User: The target is an XRE family transcriptional regulator from Coriobacteriia, possibly just one domain of it.

Target sequence: MLNNLVSERKRAGLTREEVGEKIHRSEYVIGKWERGESSPSLVPDAINLAKLYGCSVDYLAGLVDERTSKGMVA

Starting nanobody sequence: QVQLVESGGGLVQAGGSLRLSCAASGSISSINIMGWYRQAPGKERELVAAITSGGATDYADSVKGRFTISRDNAKNTVYLQMNSLKPEDTAVYYCNFISLSGGYIYEDVKHYWGKGTPVTVSS

This is the structural model for those sequences.
């Protein structure tokens, strides 16, 4: 979970401030999430992060290893 | 199409319990988050609880320790077990399903709502 938040932000090439602007949270709050001091809410924070990073909510929560949206039907 | 059918609401005494159910059906490629919202008269609709397909949960502070959300993925059904009910829990409770559909990259978010089931907690 924590590694996935930092990894995804770096993959997107964004600073914490830039993420905060896009999902309407302070850089301070983003930092707390990434350090594991608090957790994003499932609605709306995790959804917004999933949209921003192009990955699943369960991946961000650390419940699955694959980053992409599940529910893709082959 | 997704059809949302809510059940389990009604009148209950303070301190009592109710179990809400909501089933989703239809051809959705995924239902990423299932949840319950409530709206009391004169107030805005607020999130009560949410659960992901993988089992991660989130609760409003006012219901933590009293309410439990769960889902049955085989039945596309979400439940809310409401214990130790208080008059302040009186509201219409709405089922909400959220789908992140499309490809592997960030896609549209679709919200599906039930019609609501009233819950009245008398003192």
């Amino acid at each position: 979970m924590l590694n996935n938040l930092v990894s995804e932000r770096k993959r997107a090439g964004l600073t914490r401030e830039e993420v905060g602007e896009k999902i309407h949270r302070s850089e301070y709050v983003i930092g707390k999430w990434e350090r594991g001091e608090s957790s994003p809410s499932l609605v709306p924070d995790a959804i917004n992060l999933a949209k921003l990073y192009g990955c699943s909510v369960d991946y961000l929560a650390g419940l699955v290893d694959e980053r992409t949206s599940k529910g893709m039907v082959a | 199409q997704v059809q949302l059918v809510e059940s389990g609401g009604g009148l209950v005494q303070a301190g009592g319990s109710l179990r809400l159910s909501c089933a989703a059906s239809g051809s959705i490629s995924s239902i990423n988050i299932m949840g319950w919202y409530r709206q009391a008269p004169g107030k805005e609709r607020e999130l009560v609880a949410a659960i992901t397909s993988g089992g991660a949960t989130d609760y409003a502070d006012s219901v933590k320790g009293r309410f439990t959300i769960s889902r049955d993925n085989a039945k596309n059904t979400v439940y809310l077990q409401m214990n130790s009910l208080k008059p302040e829990d009186t509201a219409v409770y709405y089922c909400n399903f959220i789908s992140l559909s499309g490809g592997y990259i960030y896609e549209d978010v679709k919200h599906y709502w039930g019609k609501g089931t009233p819950v009245t907690v008398s003192s």

Where is the site?

Expert: The nanobody's CDR2 loop meets target Leu42 and Asp58, while CDR1 and CDR3 cover a helical patch around target Ile47. Numbering is sequential along each chain, and edits are always to the binder. All structures and binding effects here are computed, not measured.

User: If we introduce aspartate 58 to valine and glycine 103 to tryptophan, should the binder improve?

Expert: No, expect a steep decline. Binder Asp58 hydrogen-bonds to target Leu42's backbone, which valine's side chain cannot do, and tryptophan adds bulk where Gly103 grazes target Met72. The mutant has no reliable placement, so blame is uncertain.

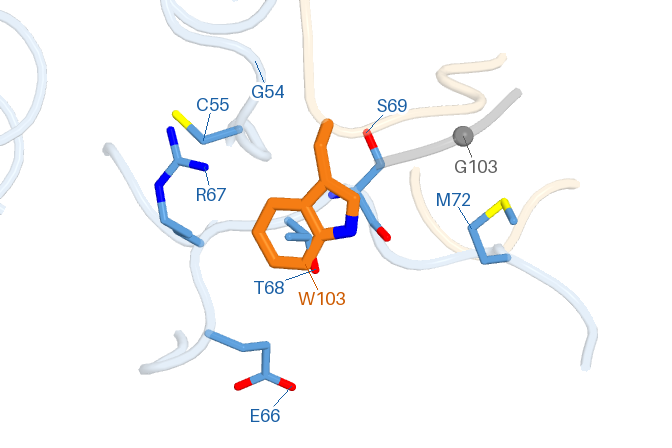
Glycine 103 to tryptophan, overlaid on the earlier pose near target Ser69 and Met72, with the old residue gray, the new orange and the target blue. In every panel, a dashed line is a polar contact in that particular model; the text follows the consensus of the predictions, so the two can differ.

User: Tighter or looser binding after threonine 57 to serine and tyrosine 104 to phenylalanine?

Expert: Neither, by prediction. Binder position 57 still brushes target Leu42, and 104 trades a glancing contact with target Met72 for others at Lys51 and Gly54. Both positions seem peripheral here.

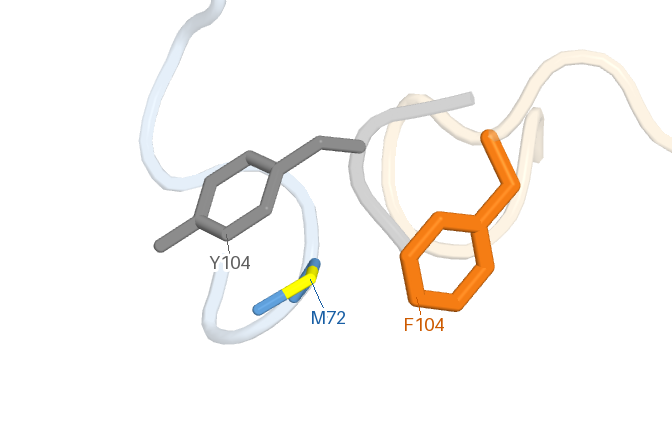
Tyrosine 104 to phenylalanine near target Met72, with the old binder overlaid on the new pose.

User: Are isoleucine 31 to aspartate and serine 99 to aspartate an upgrade?

Expert: Yes, a large predicted upgrade, and the new running best. Binder position 31, previously unengaged, hydrogen-bonds to target Ser69, while 99 stays unengaged. Binder Ile98 and Leu100 gain hydrophobic contacts with target Val43 and Ile47, though Ser53 and Val109 lose contacts. Neither edit can take sole credit.

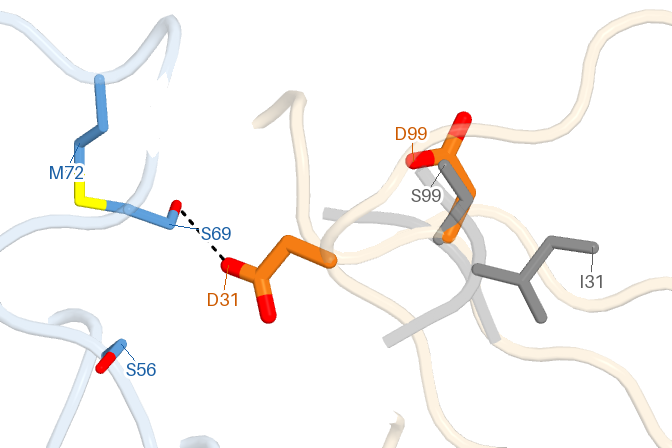
Isoleucine 31 and serine 99 to aspartate near target Ser56, Ser69 and Met72, with the old binder overlaid on the new pose.

User: How do aspartate 31 to threonine and isoleucine 105 to aspartate alter the interaction?

Expert: It is predicted to diminish. Binder Thr31 keeps the hydrogen bond to target Ser69 but loses the snug fit. Position 105 still only skims target Lys51, apparently gaining nothing from the opposite charge.

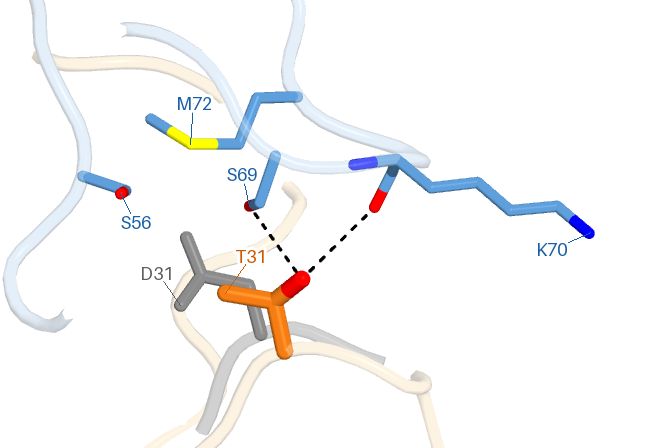
Aspartate 31 to threonine near target Ser56, Ser69 and Lys70.

User: Should aspartate 58 to tyrosine and glycine 102 to asparagine improve the binder?

Expert: No, expect a sharp decline. Binder Tyr58 lies against target Ser41 and Leu42 without aspartate's hydrogen bond, and Asn102 loses glycine's backbone bond to target Lys51. Added surface probably cannot replace those polar anchors.

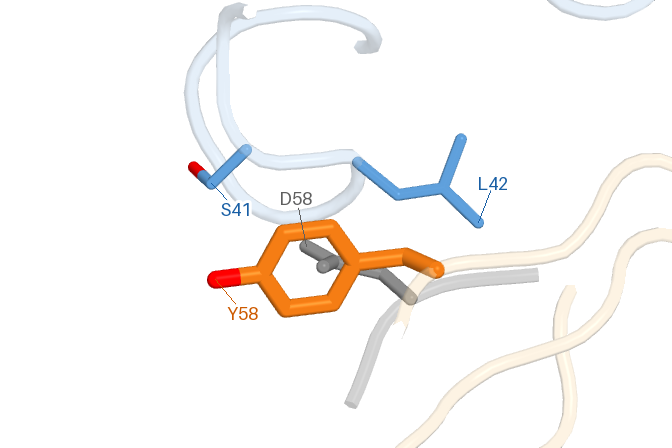
Aspartate 58 to tyrosine beside target Ser41 and Leu42.

User: Tighter or looser after leucine 100 to phenylalanine and glycine 103 to aspartate?

Expert: Looser, in the model. Binder Phe100 keeps leucine's contacts with target Ile47 and Val57 but loses its backbone bond to Lys51, and position 103 disengages. The pose shifts, separating binder Ile33 and Ile98 from target Val43, perhaps to accommodate the larger residues.

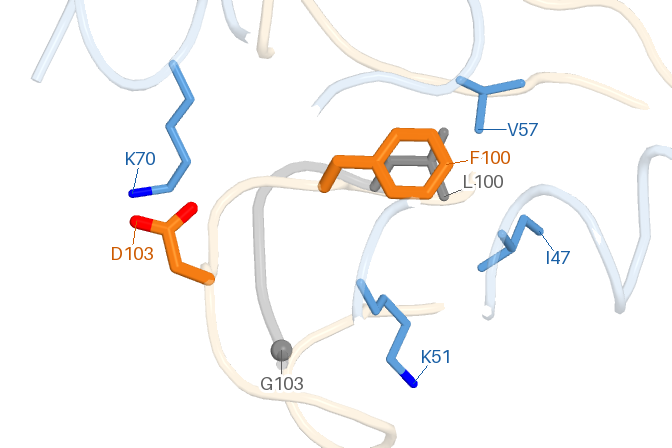
Leucine 100 to phenylalanine and glycine 103 to aspartate near target Ile47, Lys51 and Val57.

User: Do threonine 52 to phenylalanine and leucine 100 to methionine upgrade the running best?

Expert: No, they are a predicted downgrade. Binder Met100 preserves leucine's contacts. Phe52 adds contact with target Val57, but both it and binder Gly54 lose hydrogen bonds to target Asp58, probably leaving that carboxylate poorly satisfied.

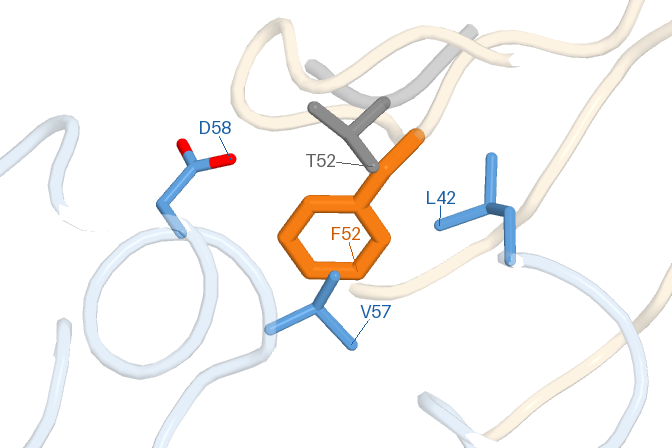
Threonine 52 to phenylalanine beside target Leu42, Val57 and Asp58.

User: What do threonine 52 to glutamine and leucine 100 to methionine do to the interaction?

Expert: It is predicted to diminish greatly, with no trustworthy pose. Only binder position 52 differs from the previous mutant, so glutamine seems less suitable than phenylalanine. Polarity alone apparently cannot replace threonine's compact fit against target Leu42 and Asp58.

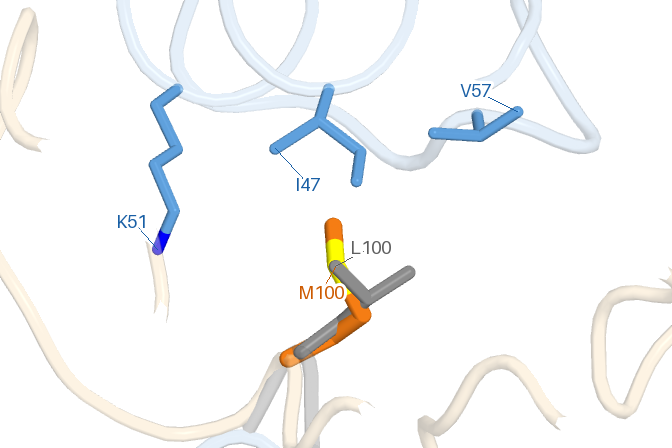
Leucine 100 to methionine near target Ile47, Lys51 and Val57.

User: Would aspartate 31 to asparagine and aspartate 58 to phenylalanine improve things?

Expert: No, expect a large decline. Binder Asn31 touches target Ser69 without the hydrogen bond. Phe58 rests on target Leu42 and Val57, again forfeiting the bond to Leu42's backbone. Binder Ile33 and Ile98 also leave target Val43, suggesting a wider disturbance.

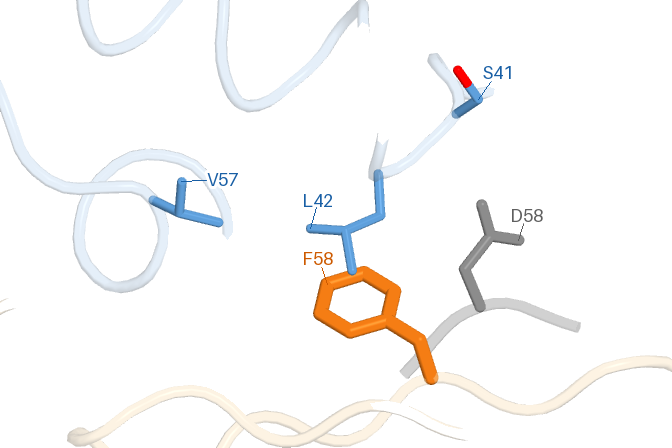
Aspartate 58 to phenylalanine beside target Ser41, Leu42 and Val57.

User: Tighter or looser after aspartate 58 to valine and tyrosine 104 to aspartate?

Expert: Much looser, by prediction. Binder Val58 touches target Leu42 without hydrogen bonding, and 104 loses its faint contact with target Lys51. Every mutant replacing binder Asp58 fares badly whatever the accompanying edit, which implicates that lost bond.

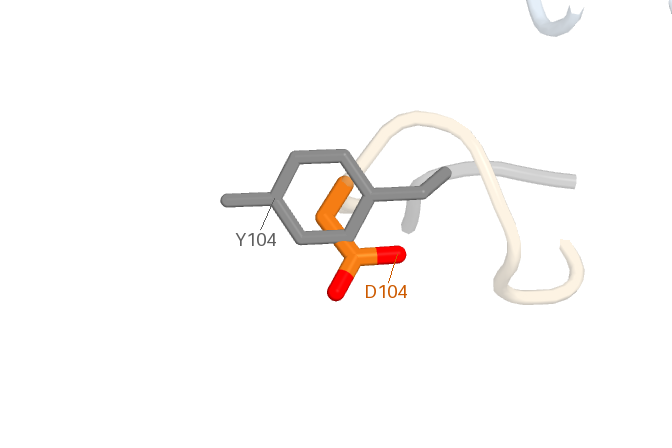
Tyrosine 104 to aspartate, with no target residue close enough to draw.

User: Are isoleucine 105 to phenylalanine and glutamate 107 to aspartate an upgrade?

Expert: No, a predicted sideways move. Binder position 105 goes from grazing target Lys51 to lying across Asn48, Lys51 and Leu52, while 107 remains unengaged. The extra contact brings no evident benefit.

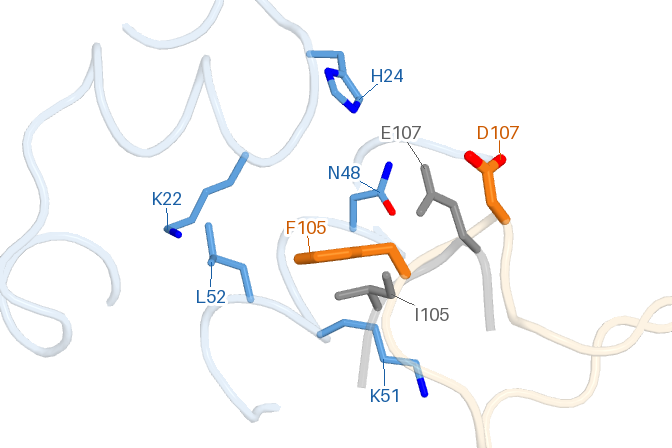
Isoleucine 105 to phenylalanine and glutamate 107 to aspartate near target Asn48, Lys51 and Leu52.

User: How do threonine 52 to lysine and glycine 54 to histidine affect the interaction?

Expert: It is predicted to weaken severely, and the placement becomes unreliable. Both original residues hydrogen-bond to target Asp58. Lysine offers a complementary charge, but the larger side chains may crowd this turn.

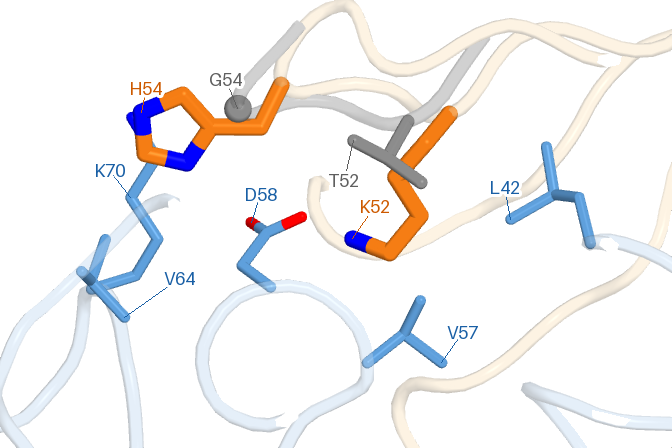
Threonine 52 to lysine and glycine 54 to histidine near target Leu42, Val57 and Asp58.

User: Should we expect improvement from serine 30 to arginine and isoleucine 105 to leucine?

Expert: Yes, improvement is expected, giving a new running best. Binder position 30 moves its light touch from target Lys70 to Ser69, and Leu105 skims target Lys22, Asn48 and Leu52 as well as Lys51. Such faint contacts don't explain the gain.

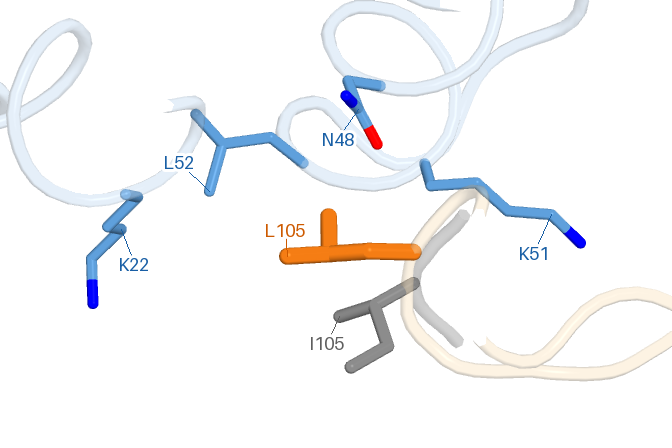
Isoleucine 105 to leucine near target Lys22, Asn48, Lys51 and Leu52.

User: Tighter or looser after tyrosine 106 to leucine and valine 109 to isoleucine?

Expert: Looser, the model predicts. Binder Tyr106 covers target Val43, Pro44 and Ile47 and bonds through its backbone to Asn48. Leucine merely rests against Asn48, while 109 stays marginal. Losing the ring over that hydrophobic patch is the likely cost.

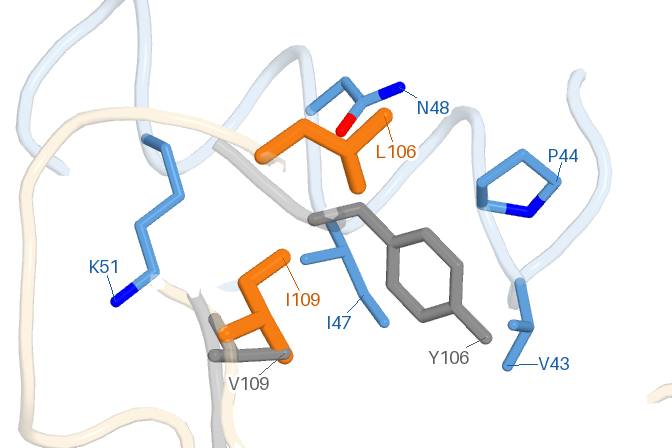
Tyrosine 106 to leucine and valine 109 to isoleucine near target Val43, Pro44, Ile47 and Asn48.

User: Do isoleucine 98 to phenylalanine and tyrosine 106 to tryptophan upgrade the running best?

Expert: No, they are a major predicted downgrade. Binder position 98 still meets target Val43, but Trp106 abandons tyrosine's contacts and only brushes target Lys51. The larger ring may not fit, though Phe98 could share the blame.

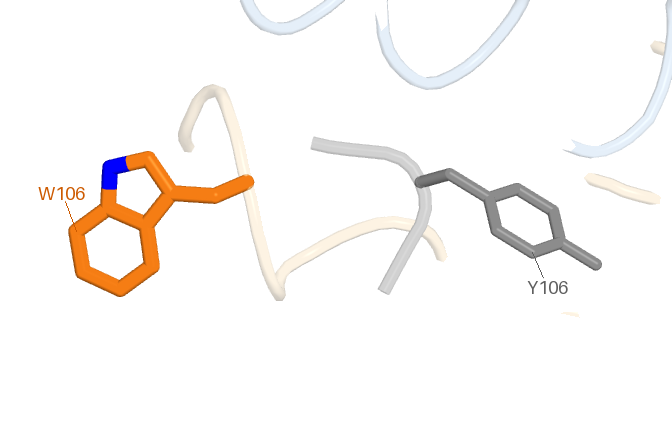
Tyrosine 106 to tryptophan, with the old binder overlaid on the new pose and no target residue close enough to draw.

User: How do serine 53 to phenylalanine and isoleucine 98 to tryptophan change the interaction?

Expert: It stays essentially unaltered in the prediction. Binder position 53 trades a slight contact with target Asp58 for a firmer one with Val73, which binder Ile28 also engages. Trp98 reaches target Ile47 besides Val43. The bulk seems tolerated but unrewarded, and the edits are not kept.

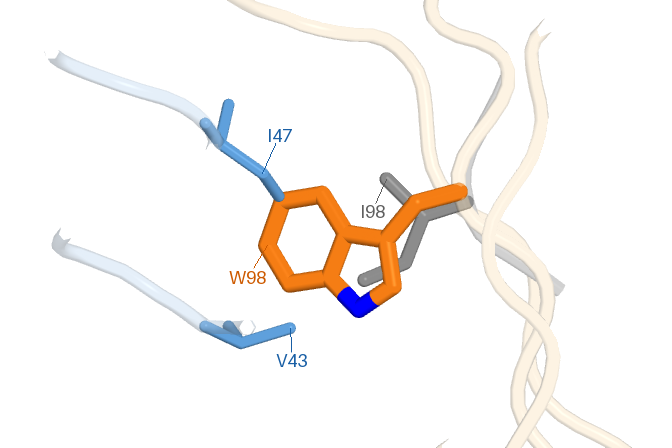
Isoleucine 98 to tryptophan beside target Val43 and Ile47.

User: If we introduce aspartate 31 to asparagine and serine 53 to lysine, should the binder improve?

Expert: Yes, expect improvement, making this the running best. Binder Asp31 by now only grazes target Ser56 and Ser69, whereas Asn31 nestles against target Met72 and hydrogen-bonds to the backbone of Val73 and Ala74. Its amide can donate hydrogen bonds, unlike a carboxylate, so the earlier loss with Asn31 may reflect the accompanying Phe58. Binder Lys53, like serine, just brushes target Asp58, though its charge might help. CDR3 also gains contacts with target Lys51 and Ala74, so credit is unresolved.

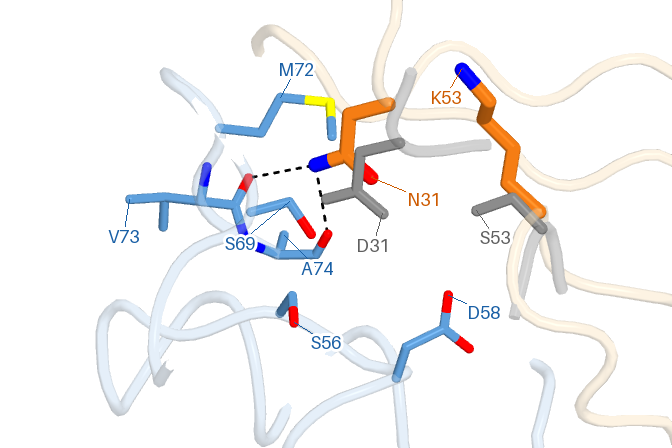
Aspartate 31 to asparagine and serine 53 to lysine near target Asp58, Met72, Val73 and Ala74.

User: Tighter or looser after glycine 102 to serine and leucine 105 to methionine?

Expert: Neither, really, as modelled. Binder Ser102 keeps the backbone bond to target Lys51, suggesting room for a small side chain. Position 105 swaps target Lys22 for Asn48, and binder Val109 leaves target Lys51 at no apparent cost.

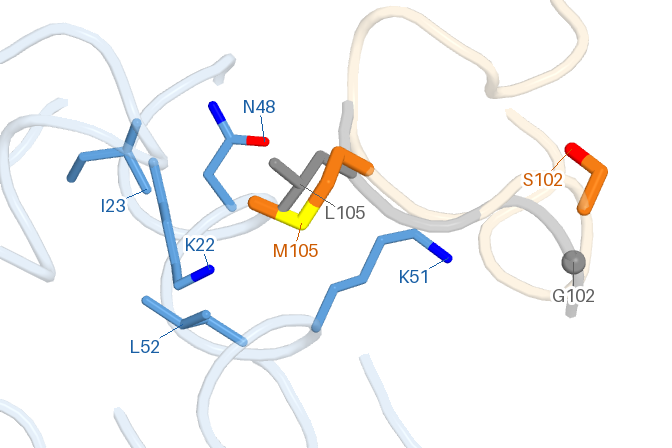
Glycine 102 to serine and leucine 105 to methionine near target Lys22, Asn48 and Lys51.

User: Are isoleucine 98 to phenylalanine and glycine 103 to arginine an upgrade?

Expert: No, a large predicted downgrade. Binder Phe98 retains target Val43, but Arg103 loses glycine's backbone bond to target Lys51, possibly through charge repulsion. Binder Asn31 and Leu100 also lose contacts at the target's tail. Both Phe98 mutants fare poorly, so either edit may be responsible.

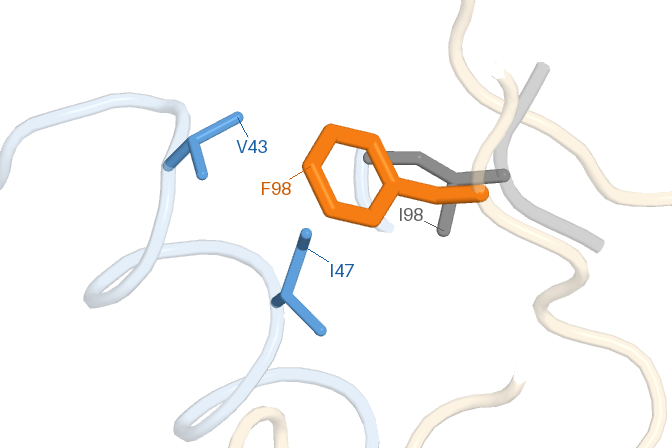
Isoleucine 98 to phenylalanine beside target Val43 and Ile47.

User: Which design is best overall?

Expert: The one carrying Arg30, Asn31, Lys53, Asp99 and Leu105. It is predicted to bind far better than the start, with a confidently modelled interface.

Final sequence: QVQLVESGGGLVQAGGSLRLSCAASGSISRNNIMGWYRQAPGKERELVAAITKGGATDYADSVKGRFTISRDNAKNTVYLQMNSLKPEDTAVYYCNFIDLSGGYLYEDVKHYWGKGTPVTVSS

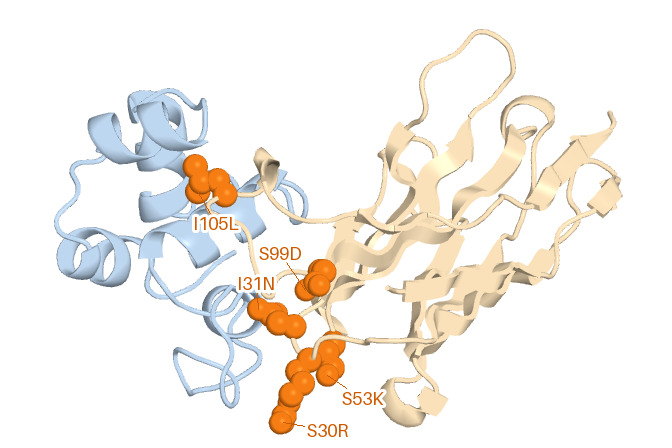
The final complex, with the target pale blue, the binder pale orange and side chains differing from the start as orange spheres.

User: What does this target want from a binder?

Expert: The predictions favor compact polar anchors around a hydrophobic center. In CDR2, binder Asp58 bonds to target Leu42's backbone, while Thr52 and Gly54 hold target Asp58. Binder Ile33, Ile98, Leu100 and Tyr106 cover the patch around target Val43 and Ile47. The backbone of binder 100, 102 and 103 engages target Lys51, with small residues favored at the latter two. Binder Asn31 supplies an amide for the target's tail, and 105 accepts several hydrophobic side chains.

The predictions argue against replacing binder Asp58 or Tyr106, enlarging 52, 54 or 103, putting phenylalanine at 98, or trading hydrogen bonds for bulk. Because the edits come in pairs, these preferences remain inferences.